# Mutations in a nanobody against a UBC core domain-containing protein

The target is a UBC core domain-containing protein from sordariomyceta, possibly a single domain of the full protein.

Target sequence: MTKHLQRRLLRDITELQQEPYPSVSLHTRDDDLRRACLVLRPEGWMPMHTTVIFVDRYPLVAPQIMMNTVVNHPNVIGSYICASVLNTFEGYTPSYTLKGIAIQMLSFFNS

Starting nanobody, numbered sequentially along the chain: DVQLVESGGGLVQPGGSLRLSCAASESIGRIYFMAWYRQGPGEQRELVAVITRDGVSEYADSVKGRFTISRDNAKNMVYLLMSNLRPEDTAVYYCNRGLRGPWGQGTQVTVSS

Predicted structure:
């Protein structure tokens, strides 16, 4: 894992753990930085448990975020979440931290 | 569960140096993040320094250039070398794994003339 990637993952993790955002929680493992559990609690929905995978070209490429909760939404197909913020060639930008992405996902489901 | 015991704190004059030590009860070699936090009187606990398993370190802006974190995985030790200490560095310092609780007792650092 490159030094640059390690620093970016550190920022992503510490931002959420040190300054928790309402309706977002992050659960990490001691020995695997590339995978985390992100729980979203958008208004009007049951808590949504997701798996975040920081792929090799992160942050140039959006992280893979998969839905583990059964969600009845036209843009959620099984574990796949069809949202522009998760699409590298659409709404995703490397300037988004994981917290920024989580906030956008809350907005996506709150509408 | 890994227990962490901090030591090396004390009273020091401004501009002085201290080396904090953190002894782990189990191997830290697989633990990706080891860190030092501090909490001053009436303040929230804040991240001071972090070091990855691969030796990549990051620092809070307030201590950058003055503090150095290191880890010795073979000895299950984490260190914080503090130089050019200032009164605002006065706090209880905590060693941490995984960037979250539980927290140990910490070690008091007091910078005063």
């Amino acid at each position: 894992m490159t030094k640059h990637l390690q620093r970016r993952l550190l920022r992503d993790i510490t931002e959420l753990q040190q300054e928790p955002y309402p309706s977002v929680s992050l659960h990490t493992r001691d020995d695997d930085l590339r995978r985390a559990c992100l729980v979203l609690r958008p208004e009007g929905w049951m808590p949504m448990h997701t798996t975040v995978i920081f792929v090799d070209r992160y942050p140039l490429v959006a992280p893979q975020i998969m839905m583990n909760t059964v969600v009845n939404h036209p843009n959620v197909i099984g574990s796949y979440i069809c949202a522009s913020v998760l699409n590298t060639f659409e709404g995703y930008t490397p300037s988004y931290t994981l917290k920024g992405i989580a906030i956008q996902m809350l907005s996506f489901f709150n509408s | 569960d890994v227990q962490l015991v901090e030591s090396g704190g004390g009273l020091v004059q401004p501009g002085g140096s201290l080396r904090l030590s953190c002894a782990a009860s189990e191997s830290i070699g697989r633990i990706y993040f080891m860190a030092w936090y501090r909490q001053g009187p009436g303040e929230q606990r804040e991240l001071v320094a972090v070091i990855t398993r691969d030796g990549v370190s990051e620092y809070a802006d307030s201590v950058k250039g003055r503090f150095t974190i290191s880890r010795d995985n073979a000895k299950n030790m984490v260190y914080l070398l503090m130089s050019n200490l200032r009164p605002e560095d006065t706090a209880v310092y905590y060693c941490n794994r995984g960037l979250r609780g539980p927290w140990g007792q910490g070690t008091q650092v007091t910078v005063s003339s």

All structures and binding changes here are computational predictions, not experimental observations.

## Trial 1: R30Y/T52R/G98Y

This trial changes a residue in each binding loop. In the starting binder, R30 in CDR1 forms a salt bridge with target D31, T52 in CDR2 hydrogen-bonds to target Q6, and G98 in CDR3 grazes target Q17, T28 and D30.

The variant ranks far lower than the starting design and is dropped. It has no reliable bound pose. Lost polar contacts or crowding by larger side chains could be responsible, but no single mutation can be blamed.

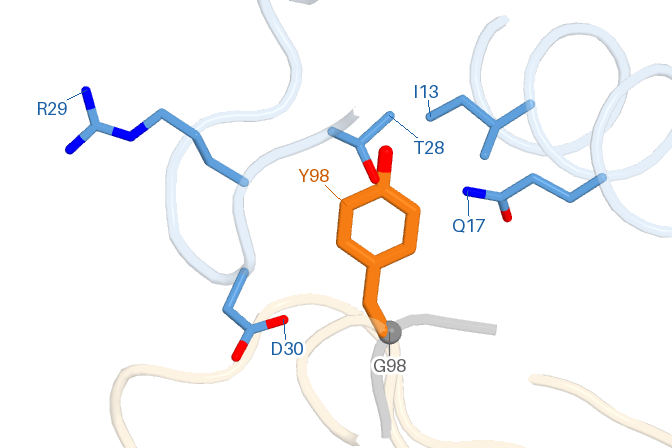
G98Y laid onto the earlier design's pose, with the old residue in gray, the new side chain in orange and target I13, Q17, T28, R29 and D30 in blue. Dashes in these pictures mark polar contacts in a single prediction; the description keeps to bonds found in a majority of the models.

## Trial 2: R97P

Proline replaces binder R97, a CDR3 residue that forms a salt bridge with target D30. The variant is predicted to bind much more weakly, so arginine stays. The model cannot place this binder with confidence. Proline removes the positive charge and restricts the backbone, and either effect could matter.

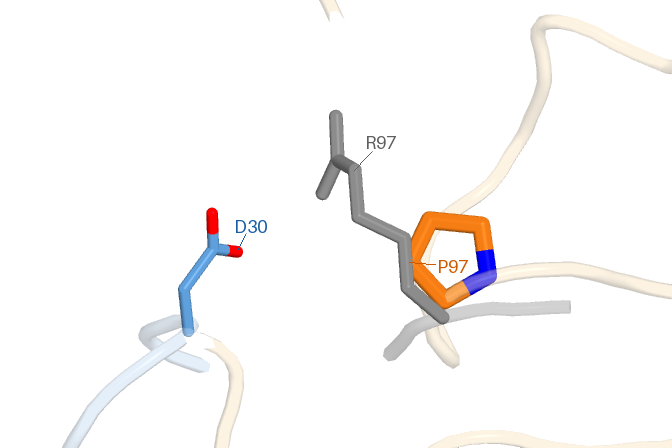
R97P beside target D30.

## Trial 3: E58N

Binder E58 in CDR2, which lies against target R7 and L10 and pairs its charge with R7, becomes asparagine. This comes out far behind in the prediction and is set aside. No dependable pose emerges. A plausible reading is that the shorter, neutral side chain gives up glutamate's contacts and offers nothing in their place.

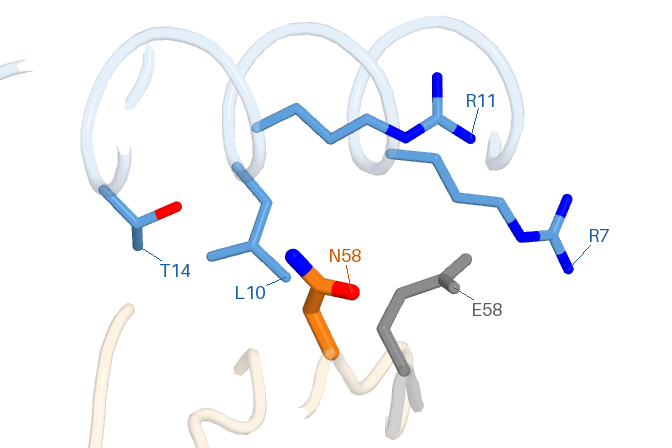
E58N with target R7, L10, R11 and T14.

## Trial 4: I31V

Valine shortens binder I31, a CDR1 residue in marginal contact with target D30. The variant ranks about level with the starting design, which remains the best design so far. Valine makes the same faint contact, suggesting that isoleucine's extra methyl group contributes little.

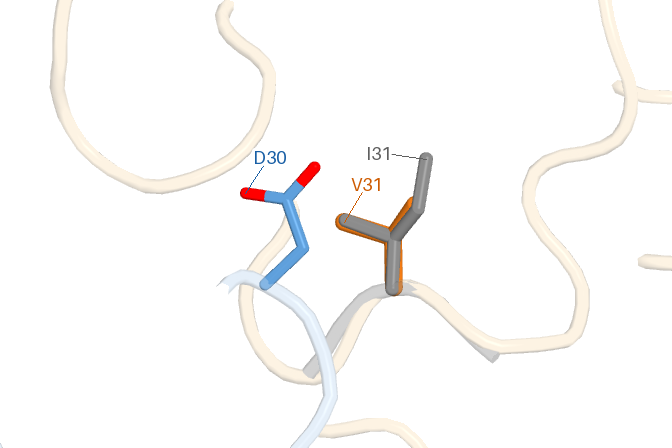
I31V next to target D30.

## Trial 5: S57T

Binder S57 in CDR2, which only brushes target R7, becomes threonine. The variant ranks higher, and S57T is carried forward. Threonine touches target R7 just as lightly, so the contacts do not explain the gain. Its branched side chain may steady the local backbone, since threonine generally suits extended strands.

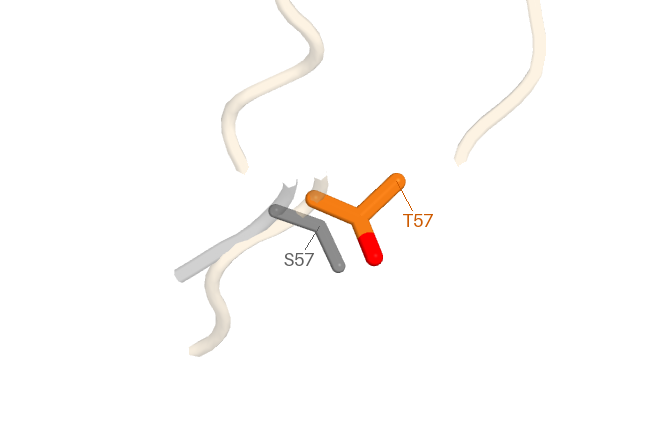
S57T, with no target residue close enough to be drawn.

## Trial 6: F33T/V50F/D54H

In the best design so far, binder F33 in CDR1 rests against target L10 and L33. In CDR2, binder V50 also meets target L10, and binder D54 hydrogen-bonds to target Q6.

Changing the three together is computed to be strongly unfavorable, and none is kept. The bound arrangement is too uncertain to read. Redistributing bulk around target L10 may spoil the hydrophobic fit, or histidine may lose the bond to target Q6, but the effects cannot be separated.

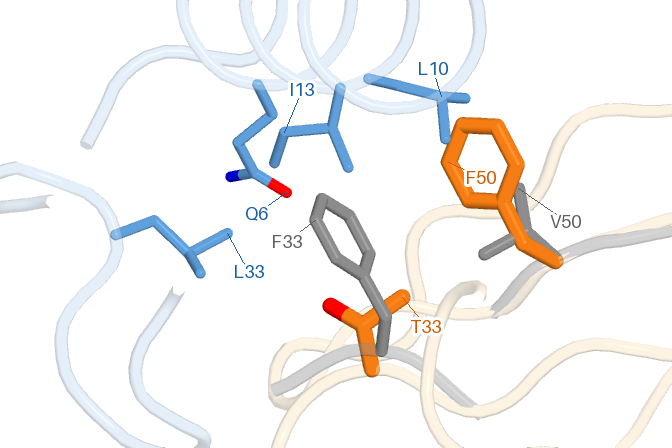
F33T and V50F laid onto the earlier design's pose, with target Q6, L10, I13 and L33.

## Trial 7: I31L

Binder I31, which sits against target D30 in the best design so far, becomes its isomer leucine. The variant ranks far lower and is discarded. It yields no trustworthy pose. Because valine is tolerated here, shape is a likely factor: isoleucine and valine both branch next to the backbone and may support CDR1 in a way that leucine does not.

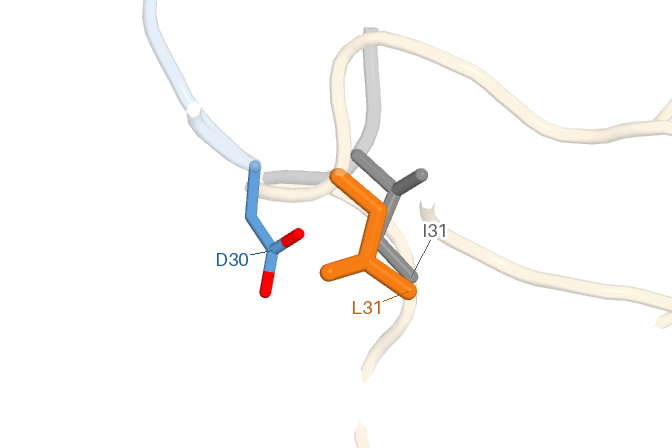
I31L beside target D30.

## Trial 8: V56I

Isoleucine adds a methyl group to binder V56, which lies against target K3 and Q6 from CDR2. Predicted binding is essentially unchanged, and the mutation is not adopted in this trial. Binder I56 keeps those contacts and also reaches target R7. Extra contact with these flexible, polar side chains seems to be worth little on its own.

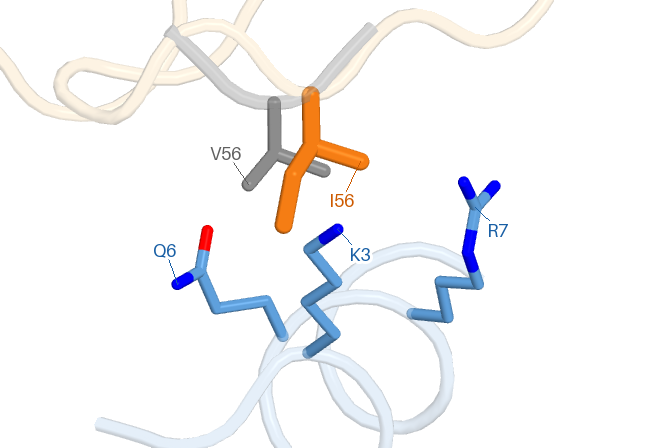
V56I with target K3, Q6 and R7.

## Trial 9: R97S

Serine replaces binder R97, which both leans on target D30 and forms a salt bridge with it. The prediction puts the variant far behind, and R97 is retained. The model finds no convincing placement. Serine lacks proline's backbone restriction, so the loss of the long, charged side chain is the simplest explanation for both results.

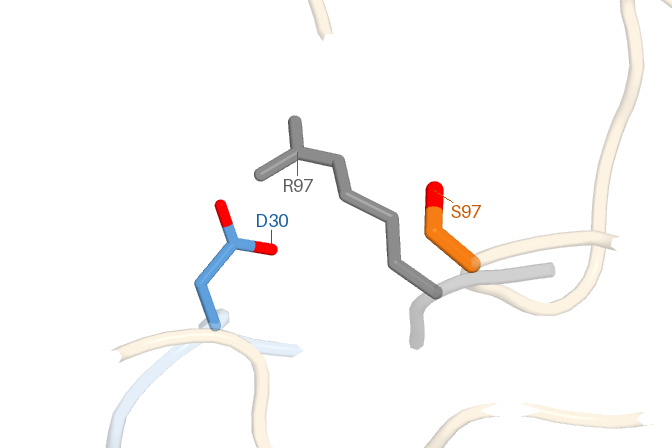
R97S near target D30.

## Trial 10: Y32H/V56I/E58W

Binder Y32 in CDR1 hydrogen-bonds to target Q6, lies against target Q6 and L33, and shares a backbone-to-backbone hydrogen bond with target D30. Binder V56 touches target K3 and Q6, while binder E58 contacts target L10 and forms the salt bridge with target R7.

The combination is predicted to bind more tightly, and all three mutations join S57T in the best design so far.

Binder H32 keeps the backbone bond and the contact with target L33 but lets go of target Q6, against which binder D54 now packs. Binder I56 again extends to target R7. Binder W58 gives up the salt bridge and spreads along the target helix over L10, T14 and Q18.

That salt bridge is therefore dispensable in this combination, perhaps because the broad tryptophan ring offers packing that asparagine cannot. V56I alone makes little difference, which points toward Y32H, E58W or an interplay among the mutations, without isolating any of them.

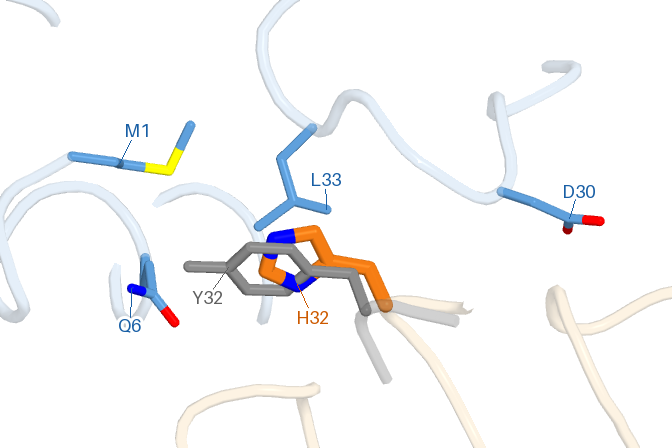
Y32H with target M1, Q6, D30 and L33.

## Trial 11: L99R

Binder L99 in CDR3, which now rests on target Q17 and hydrogen-bonds to it through the backbone, becomes arginine. The mutation is computed to be highly unfavorable and is rejected.

Binder R99 forms a salt bridge with target D30 instead, and the backbone bond to target Q17 passes to binder G98. The loop appears to rearrange, trading leucine's packing for a charge partner that binder R97 already engages.

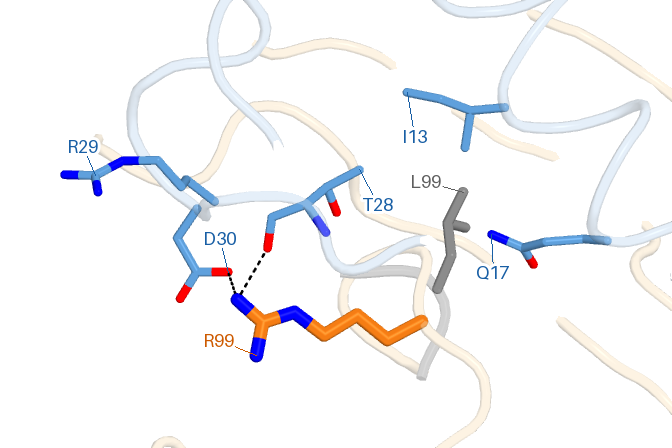
L99R among target I13, Q17, T28, R29 and D30.

## Trial 12: R97S

Serine again replaces binder R97, this time in the design carrying Y32H/V56I/E58W, where the arginine still pairs with target D30. The variant ranks lower and is not kept. Binder S97 makes no lasting contact with the target. The penalty is milder than in trial 9, possibly because the revised interface better withstands losing the salt bridge.

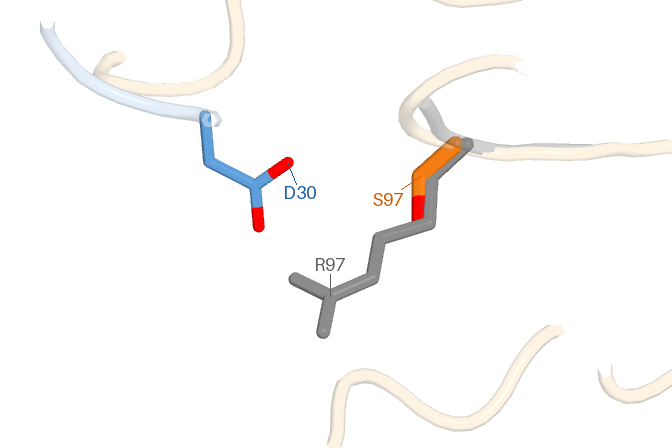
R97S alongside target D30.

## Trial 13: L99T

Threonine takes the place of binder L99, which has both packing and a backbone hydrogen bond with target Q17. Binding is predicted to be weaker, so leucine stays. Binder T99 still touches target Q17, but the hydrogen bond is gone. A shorter side chain that branches earlier may hold this part of CDR3 in a less suitable position.

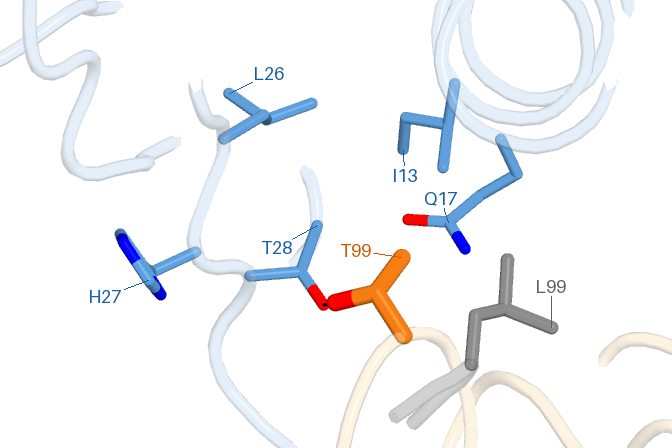
L99T with target I13, Q17, L26, H27 and T28.

## Trial 14: R53N

Binder R53 in CDR2, which has no persistent contact with the target, becomes asparagine. The variant comes out behind in the prediction and is dropped. Asparagine has no stable contact either, so direct interactions do not account for the result. Arginine might help through longer-range attraction to the acidic target loop around D31.

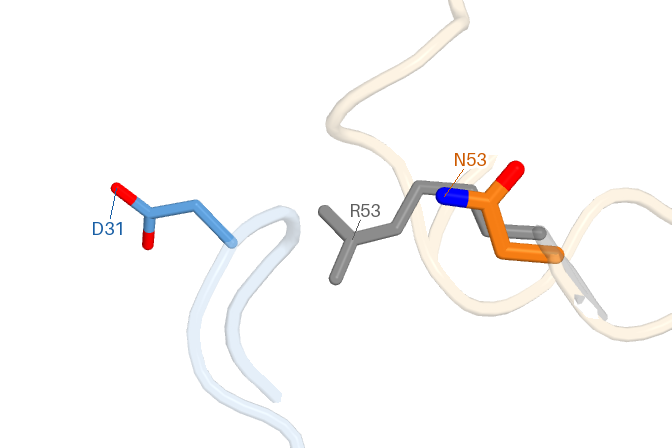
R53N and target D31.

## Trial 15: I31N/V50I/L99Q

Before these mutations, binder I31 lies against target D30, binder V50 against target L10, and binder L99 against target Q17, to which its backbone also bonds. The variant ranks far lower, and the best design so far is unchanged.

Binder N31 only skims target D30, and binder Q99 touches target Q17 without the backbone bond. Binder I50 keeps target L10 and adds T14. Elsewhere, binder F33 loses target L10 and I13, and binder framework residue Y37 loses its hydrogen bond to target Q17. Such scattered losses suggest a shift across the interface, which cannot be assigned to one mutation.

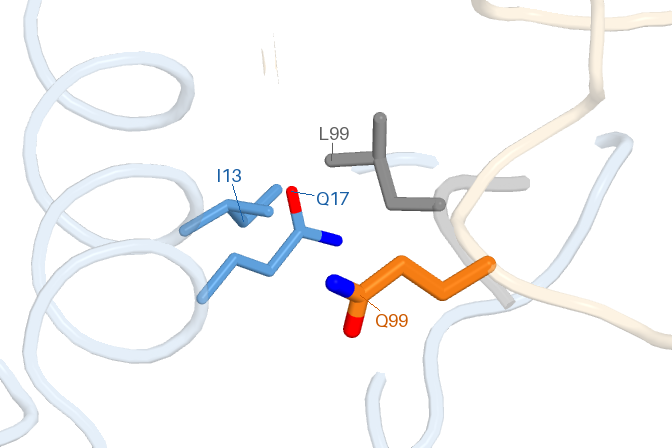
L99Q with target I13 and Q17.

## Trial 16: R97L

Leucine replaces binder R97, the salt-bridge partner of target D30. The variant is predicted to bind far more weakly, and arginine is kept. Binder L97 scarcely reaches target D30. With proline, serine and leucine all ranking below arginine, this position appears to need a positive charge with enough reach to meet the carboxylate.

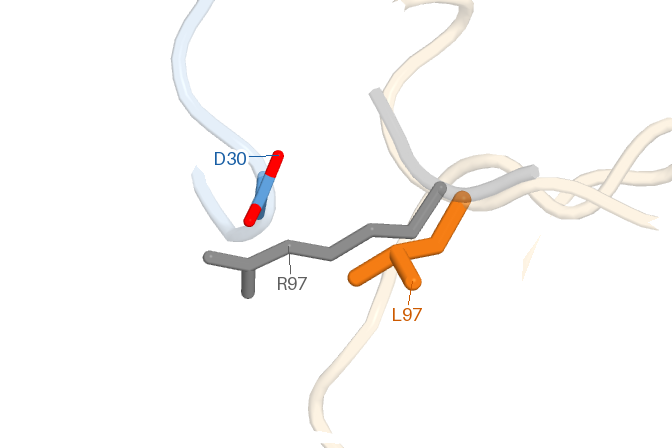
R97L beside target D30.

## Trial 17: H32D

Binder H32, which contacts target L33 and bonds backbone to backbone with target D30, becomes aspartate. This falls far behind in the prediction and is discarded.

The aspartate preserves those interactions, presses against target D32 and adds hydrogen bonds to the backbone of target D32 and L33. Binder L99 also gains contact with target I13. However, the new carboxylate sits close to that of target D32. Repulsion from this acidic loop probably outweighs the added contacts, a cost that neither tyrosine nor histidine would carry.

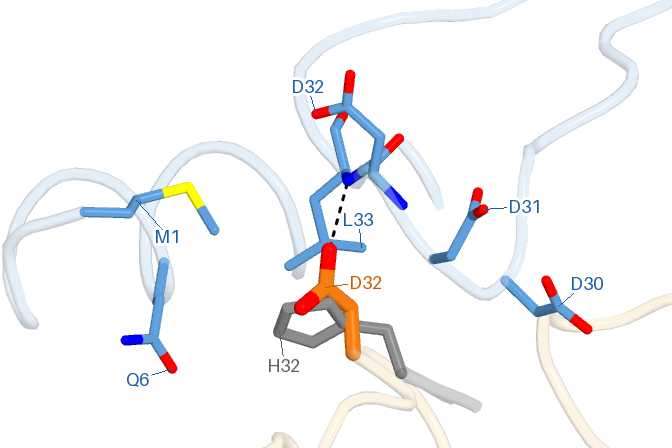
Binder H32D with target M1, Q6, D30, D31, D32 and L33.

## Trial 18: F33L

Leucine replaces binder F33, whose ring lies on the hydrophobic patch formed by target L10, I13 and L33. The variant ranks far higher and becomes the best design so far.

Of that patch, the new leucine contacts only target L33. Binder T52 now meets target L10, while binder V50 loses it. The contacts alone do not explain so large a gain. One possibility is that a smaller side chain, still hydrophobic, lets the neighboring loops settle against the target with less strain.

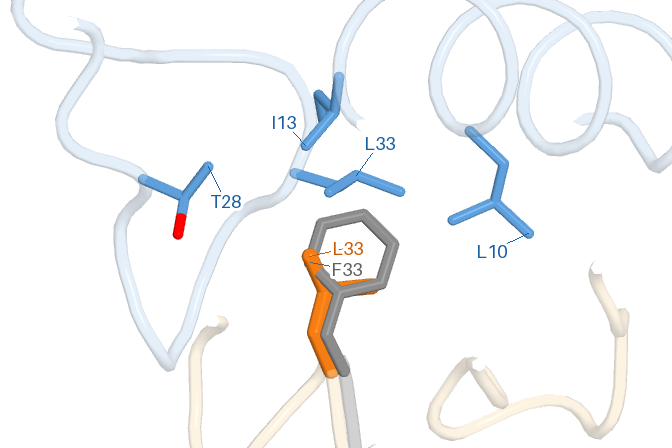
Binder F33L with target L10, I13, T28 and L33.

## Trial 19: G98V

Binder G98, whose backbone now hydrogen-bonds to target T28, becomes valine. The change is computed to be unfavorable, and glycine stays. Binder V98 loses that bond and makes only glancing contact with target I13, Q17 and T28, while binder V50 regains target L10. Glycine's small size and flexibility probably allow the backbone to approach target T28.

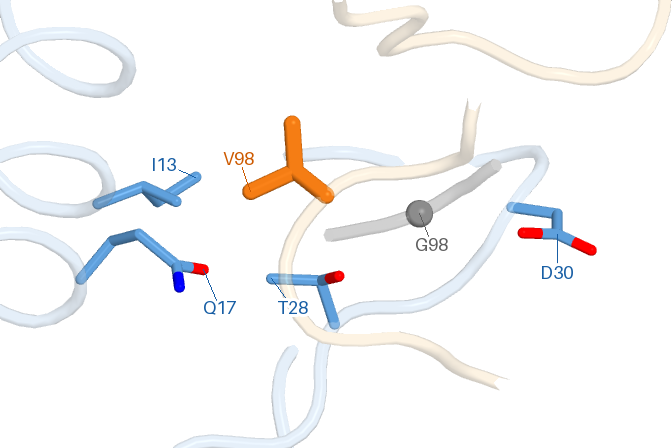
G98V with target I13, Q17, T28 and D30.

## The final design: Y32H/F33L/V56I/S57T/E58W

The best design overall comes from trial 18. It ranks far higher than the starting nanobody, and its interface is predicted with confidence.

Final sequence: DVQLVESGGGLVQPGGSLRLSCAASESIGRIHLMAWYRQGPGEQRELVAVITRDGITWYADSVKGRFTISRDNAKNMVYLLMSNLRPEDTAVYYCNRGLRGPWGQGTQVTVSS

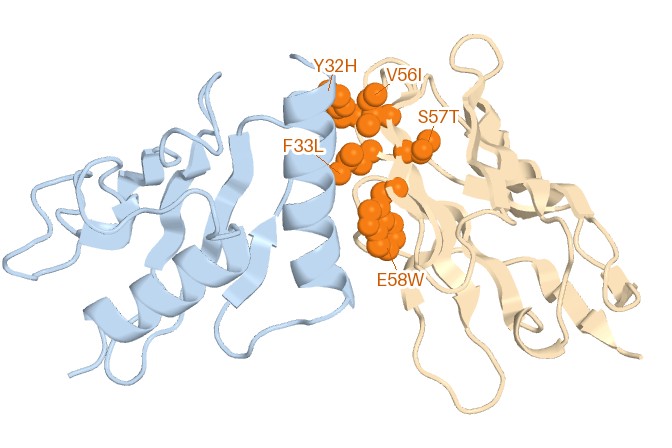
The whole final complex, with the target in pale blue, the binder in pale orange and the side chains that differ from the start as orange spheres.

## What the predictions favor against this target

At the target's acidic loop, the predictions favor positive charge and backbone hydrogen bonds. Binder R97 and R100 both form salt bridges with target D30. Every replacement tried for R97 ranks lower, whereas R100 is untested. Binder position 32 bonds to the same loop through its backbone and accommodates histidine or tyrosine, while position 31 does best with isoleucine or valine.

Along the target helix, the favored binder combines polar and hydrophobic contacts. Binder T52 and D54 hydrogen-bond to target Q6, and binder I56 covers target K3, Q6 and R7, although valine does about as well when compared directly. Binder W58 spans target L10, T14 and Q18 and hydrogen-bonds to T14, but the support for tryptophan comes only from a combined trial. The clearest single gain is at binder position 33, where leucine is strongly preferred to phenylalanine.

Around target Q17 and T28, the predictions favor glycine at binder position 98 and leucine at 99, with binder framework residues Y37 and L47 also engaging target Q17. Binder R53 and T57 are worth keeping despite having little or no direct contact.

The changes to avoid in the binder are removing the charge at 97, placing an acid at 32, using leucine at 31 or asparagine at 58, enlarging G98, and making 99 polar or charged. Added contacts are a poor guide by themselves: H32D gains them and ranks far lower, while the leucine of F33L touches less of the target and ranks far higher.